# Designing a nanobody against a CBS domain protein

Our target, a CBS domain protein from Heliobacteriaceae: MIVRDKMVTPVITTGIFTPIRDALRMMTEKNIRRLPVIDDKERLVGIVAFHDIDKAMRSPGVIPLTPVEWVMTKNPVYVEATMPLADSVRMMRRYKVSCLPVVAGEKVVGILSVSDILQLCADLLEAGQ

Our starting nanobody, numbered sequentially along its chain: QLQLVESGGGLVQPGGSLRLSCEASGFTFSDHNDGWYRQAPGKQRELVAYINSRGRTGYADSVKGRFTISRDNAKNTVYLQMNSLRPEDTAIYYCAKQVYYTSTDYEFYWGKGTPVTVSS

Computed backbone of the complex, before any changes:
Amino acid sequence: MIVRDKMVTPVITTGIFTPIRDALRMMTEKNIRRLPVIDDKERLVGIVAFHDIDKAMRSPGVIPLTPVEWVMTKNPVYVEATMPLADSVRMMRRYKVSCLPVVAGEKVVGILSVSDILQLCADLLEAGQ
Amino acid sequence: QLQLVESGGGLVQPGGSLRLSCEASGFTFSDHNDGWYRQAPGKQRELVAYINSRGRTGYADSVKGRFTISRDNAKNTVYLQMNSLRPEDTAIYYCAKQVYYTSTDYEFYWGKGTPVTVSS
Repeated sequence: MIVRDKMVTPVITTGIFTPIRDALRMMTEKNIRRLPVIDDKERLVGIVAFHDIDKAMRSPGVIPLTPVEWVMTKNPVYVEATMPLADSVRMMRRYKVSCLPVVAGEKVVGILSVSDILQLCADLLEAGQ
Repeated sequence: QLQLVESGGGLVQPGGSLRLSCEASGFTFSDHNDGWYRQAPGKQRELVAYINSRGRTGYADSVKGRFTISRDNAKNTVYLQMNSLRPEDTAIYYCAKQVYYTSTDYEFYWGKGTPVTVSS
């Protein structure tokens, strides 16, 4: 079982210049809590979470048009789509992250979350009854 | 603490040019992003130009091809070269600096603004 088998795809991404207000709106409209951030060459450069934007917008001097690159987590931990799923779970635990952007080559192709792993665990437990 | 001082604003005729400067004083950081914003009367503040920590630049569509952001790290100064100015470029221009202390912790710093008026 590899990451591709359980990742969420297609993945919604955002650019480094996207205003945080627009990123927050996209997250709300699409019911997603995290956006991989790509540069002008479509390379993964960050990840932004709904909570991080909400917190940033409460800071004095931060405006809703602030670029996502200014509030994102830089150089996020990520996994290859072909990585064994068990190794990706170990990475989540090692780096204490609930979400991993999934890449194939230089492009973001999916996202893998703790919720996806918990769903798999639930399915396996039910099957082993 | 980190302070930002803008200069170079003023009155200019349509088609003219101005060069804005934003000098930073205080602590110097290795991982920072710089930007120029503007706010016209009765309008929301908008991003004009941006230069990231790796030197990559971006521009609002309304100024692309006319404005150029640059940075001189030796002088702790960020510039905005504004060419082919139009009346709709009239605004207070603000510089901003975002500084990462860790991959997840950052702070924002803003200047007080410098007014630019483009009119006949």

Every structure and outcome here was predicted by computer, and nothing was measured in a lab.

## The CDR loops and the target's Trp70

We began with two CDR3 changes, glutamate 107 to isoleucine and phenylalanine 108 to leucine. Glu107 had no regular partner, while Phe108 lay against the target's Val62, Thr66, Trp70 and Val71. With these changes, the predicted interaction was undermined. No reliable complex emerged to show why.

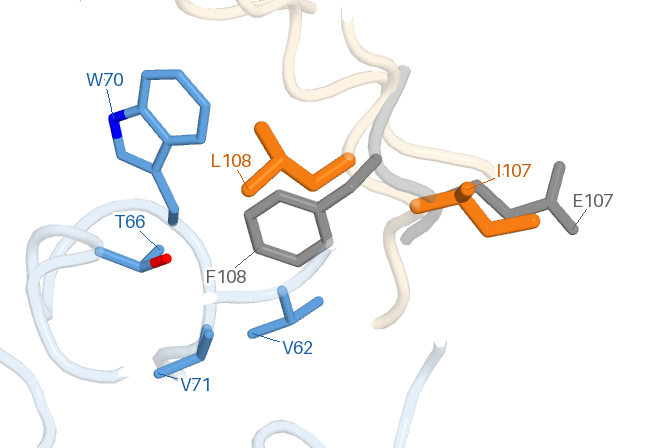
Glutamate 107 to isoleucine and phenylalanine 108 to leucine, overlaid on the earlier pose, with old side chains gray, new ones orange, and target Val62, Thr66, Trp70 and Val71 blue. In every panel, a dashed line is a polar contact in that particular model; the text goes by what most predictions agree on, which may be fewer bonds.

Next came aspartate 34 to serine and tyrosine 100 to glutamate. Asp34 grazed the target's Trp70; Tyr100 touched its Lys74 and hydrogen-bonded to its backbone at Glu69 and Met72. The prediction flagged a possible affinity loss. The binder's placement was uncertain, but a new acid near the target's Glu69 may have been repelled.

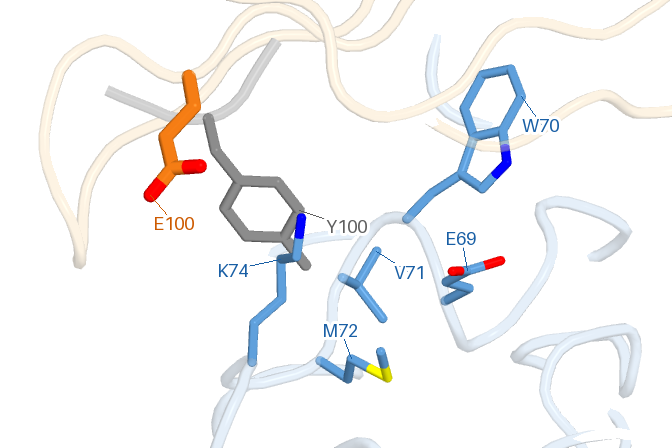
Tyrosine 100 to glutamate, overlaid on the earlier pose beside target Glu69, Met72 and Lys74.

The third trial took glycine 35 to lysine and glycine 58 to tyrosine. Gly35 just reached the target's Trp70, and Gly58 had no consistent contact. This binder was modelled as looser than the start. It found no clear position, perhaps because lysine needed more room than glycine had left.

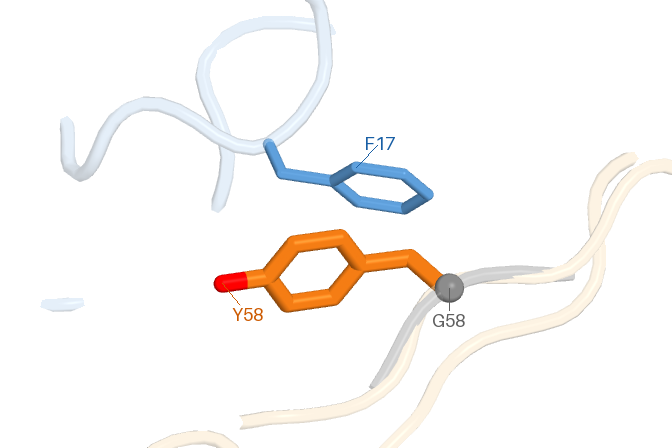
Glycine 58 to tyrosine, overlaid on the earlier pose beside target Phe17.

Then came glutamine 98 to tyrosine and serine 103 to lysine. Gln98 leaned on the target's Trp70 and hydrogen-bonded to its backbone, while Ser103 shared a backbone hydrogen bond with the target's Lys74. Predicted binding was essentially undisturbed, so the start remained the current lead. The binder shifted, setting Tyr98 against the target's Val62 and Trp70, while position 103 disengaged and salt bridges to the target's Asp40 and Lys74 broke. Gains and losses may have cancelled.

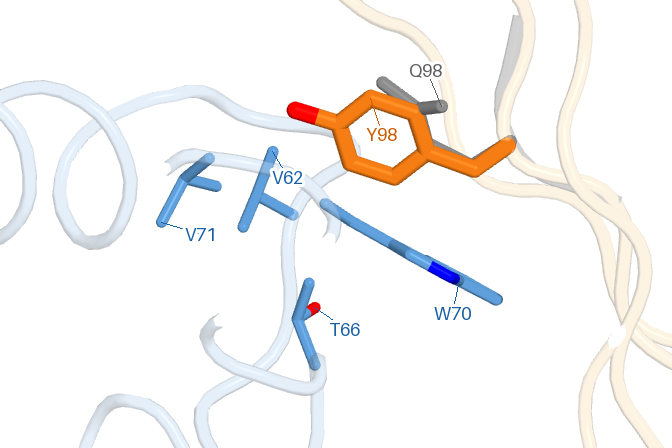
Glutamine 98 to tyrosine near target Val62 and Trp70, with the old binder overlaid on the new pose.

## CDR2 and the target's Phe17 and Trp70

The fifth trial paired glycine 58 to glutamine with threonine 104 to serine. Gly58 lacked a partner, and Thr104 rested on the target's Thr73. The prediction flagged a possible affinity gain, and this became the current lead. Gln58 now reached the target's Phe17, Ser104 kept the threonine's contact, and Ser103 settled against the target's Lys74. Covering an aromatic ring plausibly helped, though either change could have contributed.

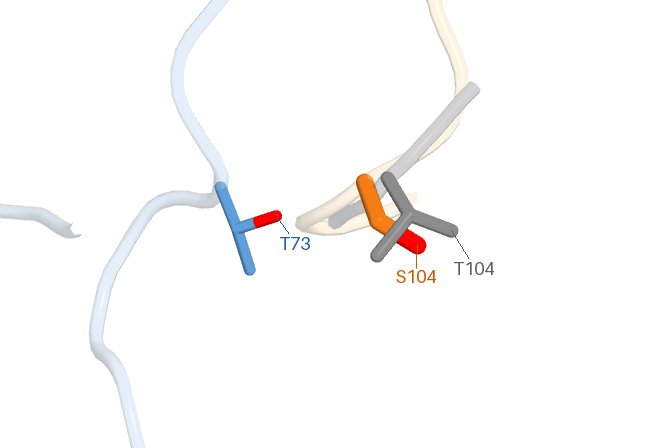
Threonine 104 to serine, beside target Thr73.

Onto that design went arginine 54 to aspartate and glutamine 98 to leucine. Arg54 only brushed the target's Ile16 and Glu69, while Gln98 still held its Trp70. The modelled interaction was reinforced, and both changes were carried forward. Asp54 made no lasting contact, and Leu98 lay on the target's Trp70 without the hydrogen bond. The binder moved, bringing framework Tyr37 onto the target's Leu65 and framework Leu47 onto its Phe17. Better nonpolar burial may have outweighed the loss of salt bridges to the target's Asp40 and Lys74.

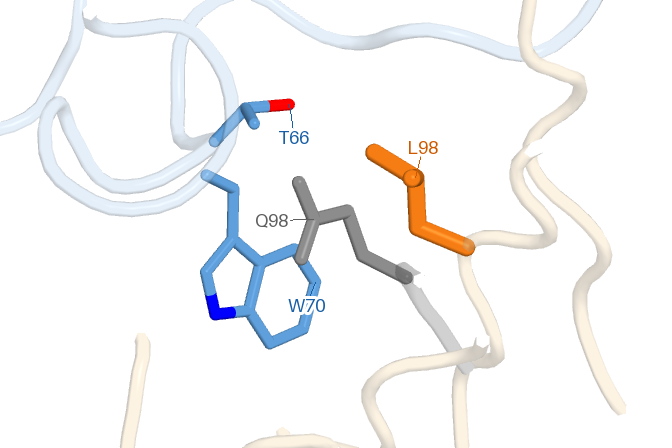
Glutamine 98 to leucine, beside target Thr66 and Trp70.

In CDR1 we then had aspartate 34 to phenylalanine and glycine 35 to tryptophan. Both old residues skimmed the target's Trp70. The result was predicted to bind far more loosely than the current lead. No dependable arrangement appeared, and two large rings probably overfilled the space.

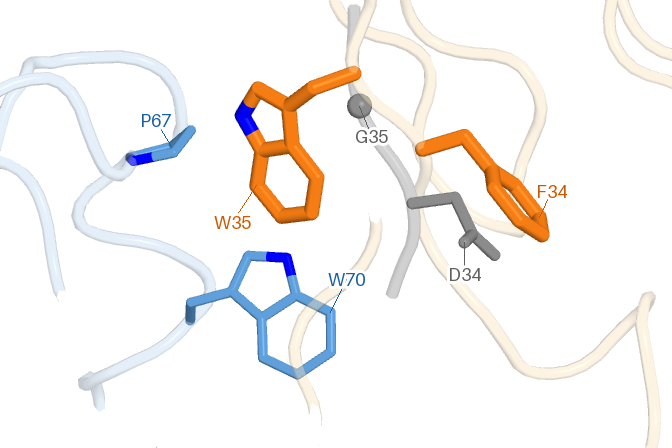
Aspartate 34 to phenylalanine and glycine 35 to tryptophan, beside target Pro67 and Trp70.

The eighth trial took asparagine 33 to histidine and tyrosine 50 to threonine. Asn33 touched the target's Trp70. Tyr50 nestled among the target's Phe17, Pro67, Glu69 and Trp70, hydrogen-bonding to that glutamate and the target's Ile16 backbone. A possible large affinity loss was flagged in the prediction. The complex was unresolved, but threonine was probably too short to do the tyrosine's work.

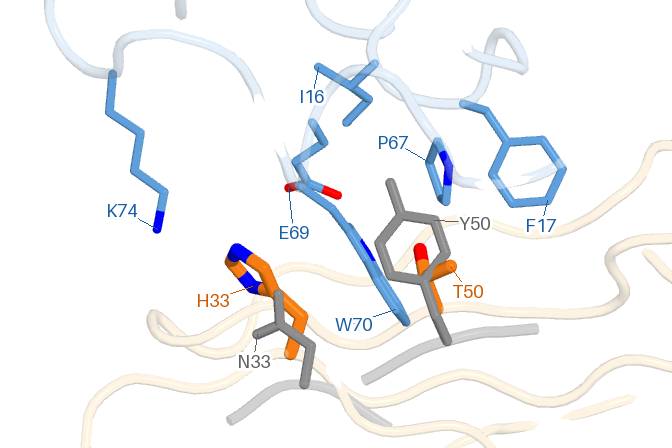
Asparagine 33 to histidine and tyrosine 50 to threonine, among target Phe17, Pro67, Glu69 and Trp70.

## CDR3 at the target's Pro60 loop, and the CDR2 patch

The opening pair now came up again on the current lead: glutamate 107 to isoleucine and phenylalanine 108 to leucine. Here Glu107 grazed the target's Pro60, and Phe108 covered its Gly61, Val62, Thr66 and Trp70. The predicted interaction was greatly reinforced, and both changes were kept. Ile107 sat against the target's Pro60, while Leu108 formed a backbone-to-backbone hydrogen bond with that proline and touched the target's Gly61 and Val62.

So the same pair gave opposite outcomes in two backgrounds. The intervening shift had probably brought CDR3 to where aliphatic side chains could fit this nonpolar loop.

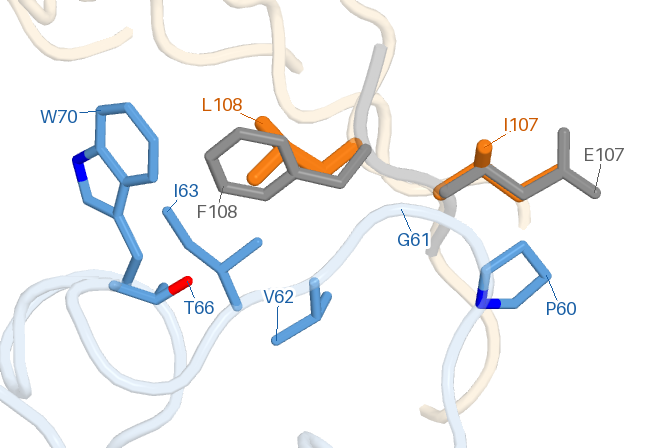
Glutamate 107 to isoleucine and phenylalanine 108 to leucine, beside target Pro60, Gly61 and Val62.

Next were aspartate 34 to isoleucine and tyrosine 50 to isoleucine. Asp34 lay at the edge of the target's Trp70, and Tyr50 still bridged its Phe17 and Glu69 surfaces. This binder was computed to be far looser than the current lead. It could not be placed reliably; isoleucine offers neither ring nor hydroxyl, which may have mattered at position 50.

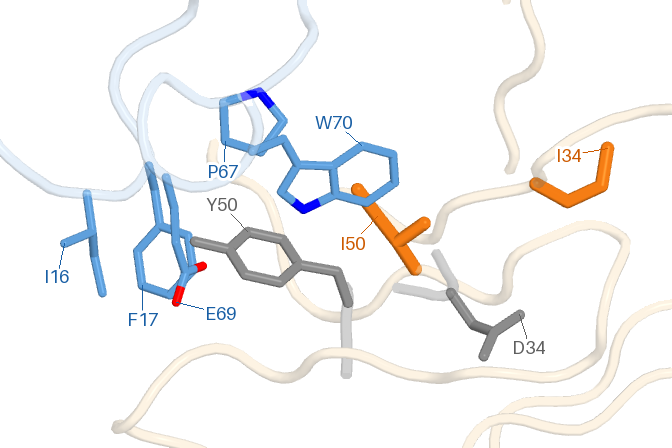
Aspartate 34 to isoleucine and tyrosine 50 to isoleucine, near target Phe17, Glu69 and Trp70.

The eleventh trial combined serine 104 to threonine with tyrosine 106 to tryptophan. Ser104 now brushed the target's Lys55, while Tyr106 fitted among its Ala56, Ser59, Val62 and Val71. Modelled binding was severely undermined. Thr104 behaved much like serine, but Trp106 lost the target's Ser59 and Val62, and framework Tyr37 left its Ile63. The larger ring may have fitted poorly and disturbed neighbouring contacts.

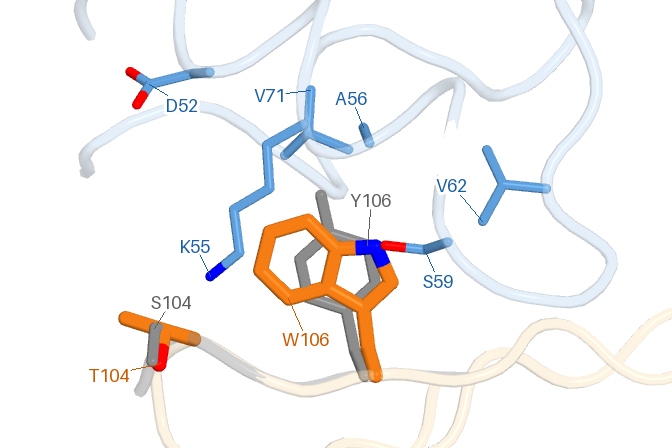
Serine 104 to threonine and tyrosine 106 to tryptophan, near target Lys55, Ala56, Val62 and Val71.

Tyrosine 106 to tryptophan then appeared with glutamine 58 to glycine. Tyr106 occupied that same site, and Gln58 lay across the target's Ile16 and Phe17. The prediction flagged a possible steep drop in affinity. No trustworthy complex formed, perhaps because two separate patches were disturbed together.

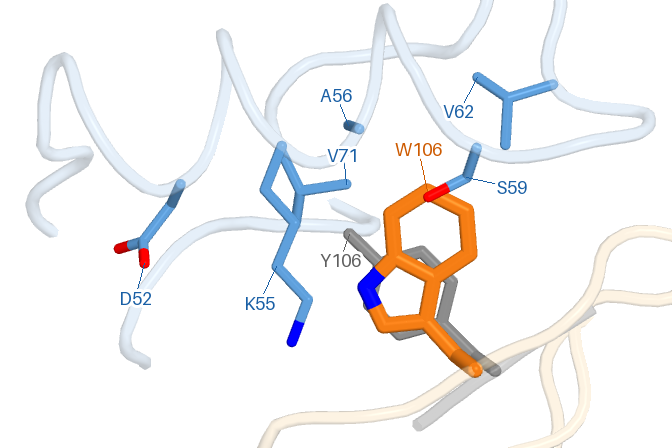
Tyrosine 106 to tryptophan, among target Ala56, Ser59, Val62 and Val71.

Another trial joined glutamine 58 to glycine with isoleucine 107 to glutamate. Gln58 covered the target's Ile16 and Phe17, and Ile107 its Pro60. The binder was predicted to be looser than the current lead. Gly58 scarcely reached the target's Phe17, while Glu107 still met its Pro60. Lost coverage, a charge beside a nonpolar ring, or both could explain it.

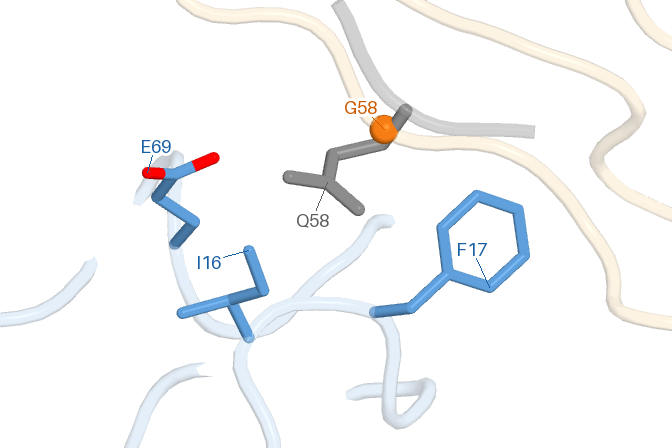
Glutamine 58 to glycine, beside target Ile16, Phe17 and Glu69.

Then we had leucine 98 to isoleucine and leucine 108 to tryptophan. Leu98 rested on the target's Trp70, and Leu108 held its loop from Pro60 to Val62. Together they greatly undermined the computed interaction. The geometry was uncertain, but isoleucine's branch near the backbone or tryptophan's bulk could have spoiled a close fit.

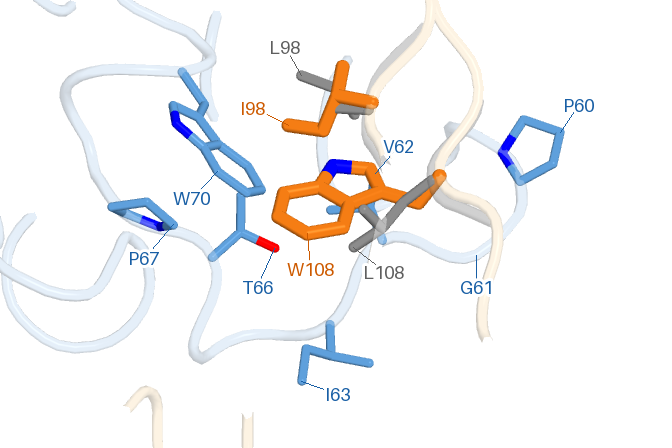
Leucine 98 to isoleucine and leucine 108 to tryptophan, overlaid on the earlier pose near target Pro60, Val62 and Trp70.

## CDR2 around the target's Glu69

Tyrosine 50 to arginine came with serine 104 to aspartate. Tyr50 hydrogen-bonded to the target's Glu69 amid its Phe17, Pro67 and Trp70, and Ser104 skimmed its Lys55. The model flagged a possible large affinity loss. Although each new charge had an opposite one nearby, no convincing complex emerged. Charge pairing apparently could not replace the ring's fit.

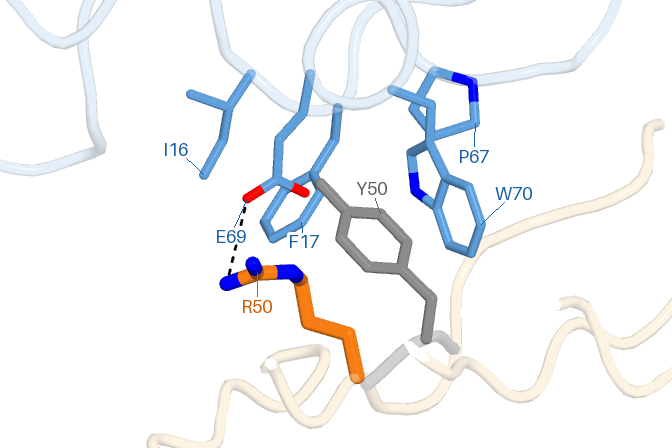
Tyrosine 50 to arginine, among target Phe17, Pro67, Glu69 and Trp70.

The sixteenth trial took asparagine 52 to methionine and glutamine 58 to phenylalanine. Asn52 hydrogen-bonded to the target's Glu69 and Trp70, while Gln58 covered its Ile16 and Phe17. This binder was expected to be far looser than the current lead. Its position was unresolved; methionine's side chain could not supply those hydrogen bonds, and phenylalanine may have crowded its site.

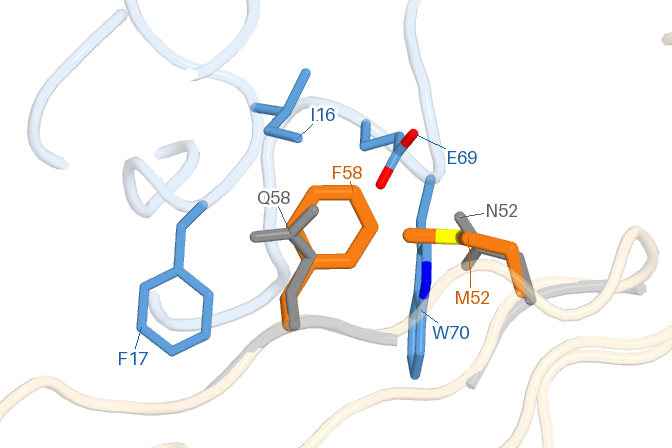
Asparagine 52 to methionine and glutamine 58 to phenylalanine, overlaid on the earlier pose near target Ile16, Phe17, Glu69 and Trp70.

## The whole interface

The best design came from the ninth trial and was predicted to bind far better than the start, with a confidently modelled interface. Its changes left Asp54, Gln58, Leu98, Ser104, Ile107 and Leu108.

Its sequence: QLQLVESGGGLVQPGGSLRLSCEASGFTFSDHNDGWYRQAPGKQRELVAYINSDGRTQYADSVKGRFTISRDNAKNTVYLQMNSLRPEDTAIYYCAKLVYYTSSDYILYWGKGTPVTVSS

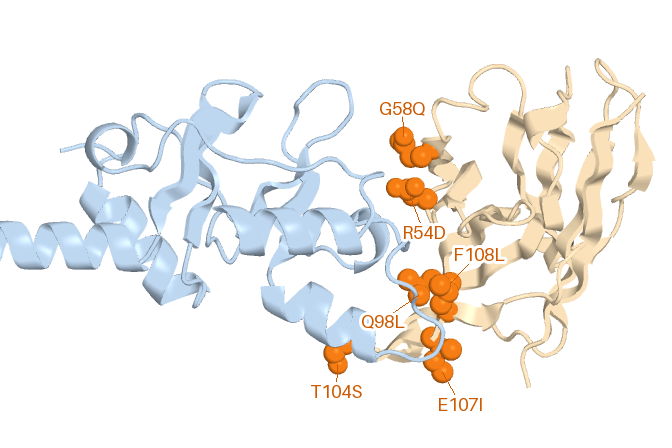
The final complex, with the target pale blue, the binder pale orange, and side chains that differ from the start as orange spheres.

So what does this target want? Changes always came in pairs, so preferences at single positions remain inferences. In CDR2, the predictions favor tyrosine at 50 for its ring and hydroxyl, a small hydrogen-bonding amide at 52 facing the target's Glu69 and Trp70, and glutamine at 58 over its Ile16 and Phe17.

In CDR3, they favor leucine at 98 on the target's Trp70, tyrosine at 100 bonding to that residue's backbone, tyrosine at 106 among the target's Ala56, Val62 and Val71, and aliphatic residues at 107 and 108 along its Pro60 loop. Framework Tyr37, Leu47 and Trp110 complete the largely nonpolar surface.

The predictions argue against replacing the binder's Tyr50, adding bulk at 34 and 35, or putting tryptophan at 106 or 108. They suggest that close fit matters more here than outlying salt bridges, and that a rejected change can deserve another look once the binder has shifted.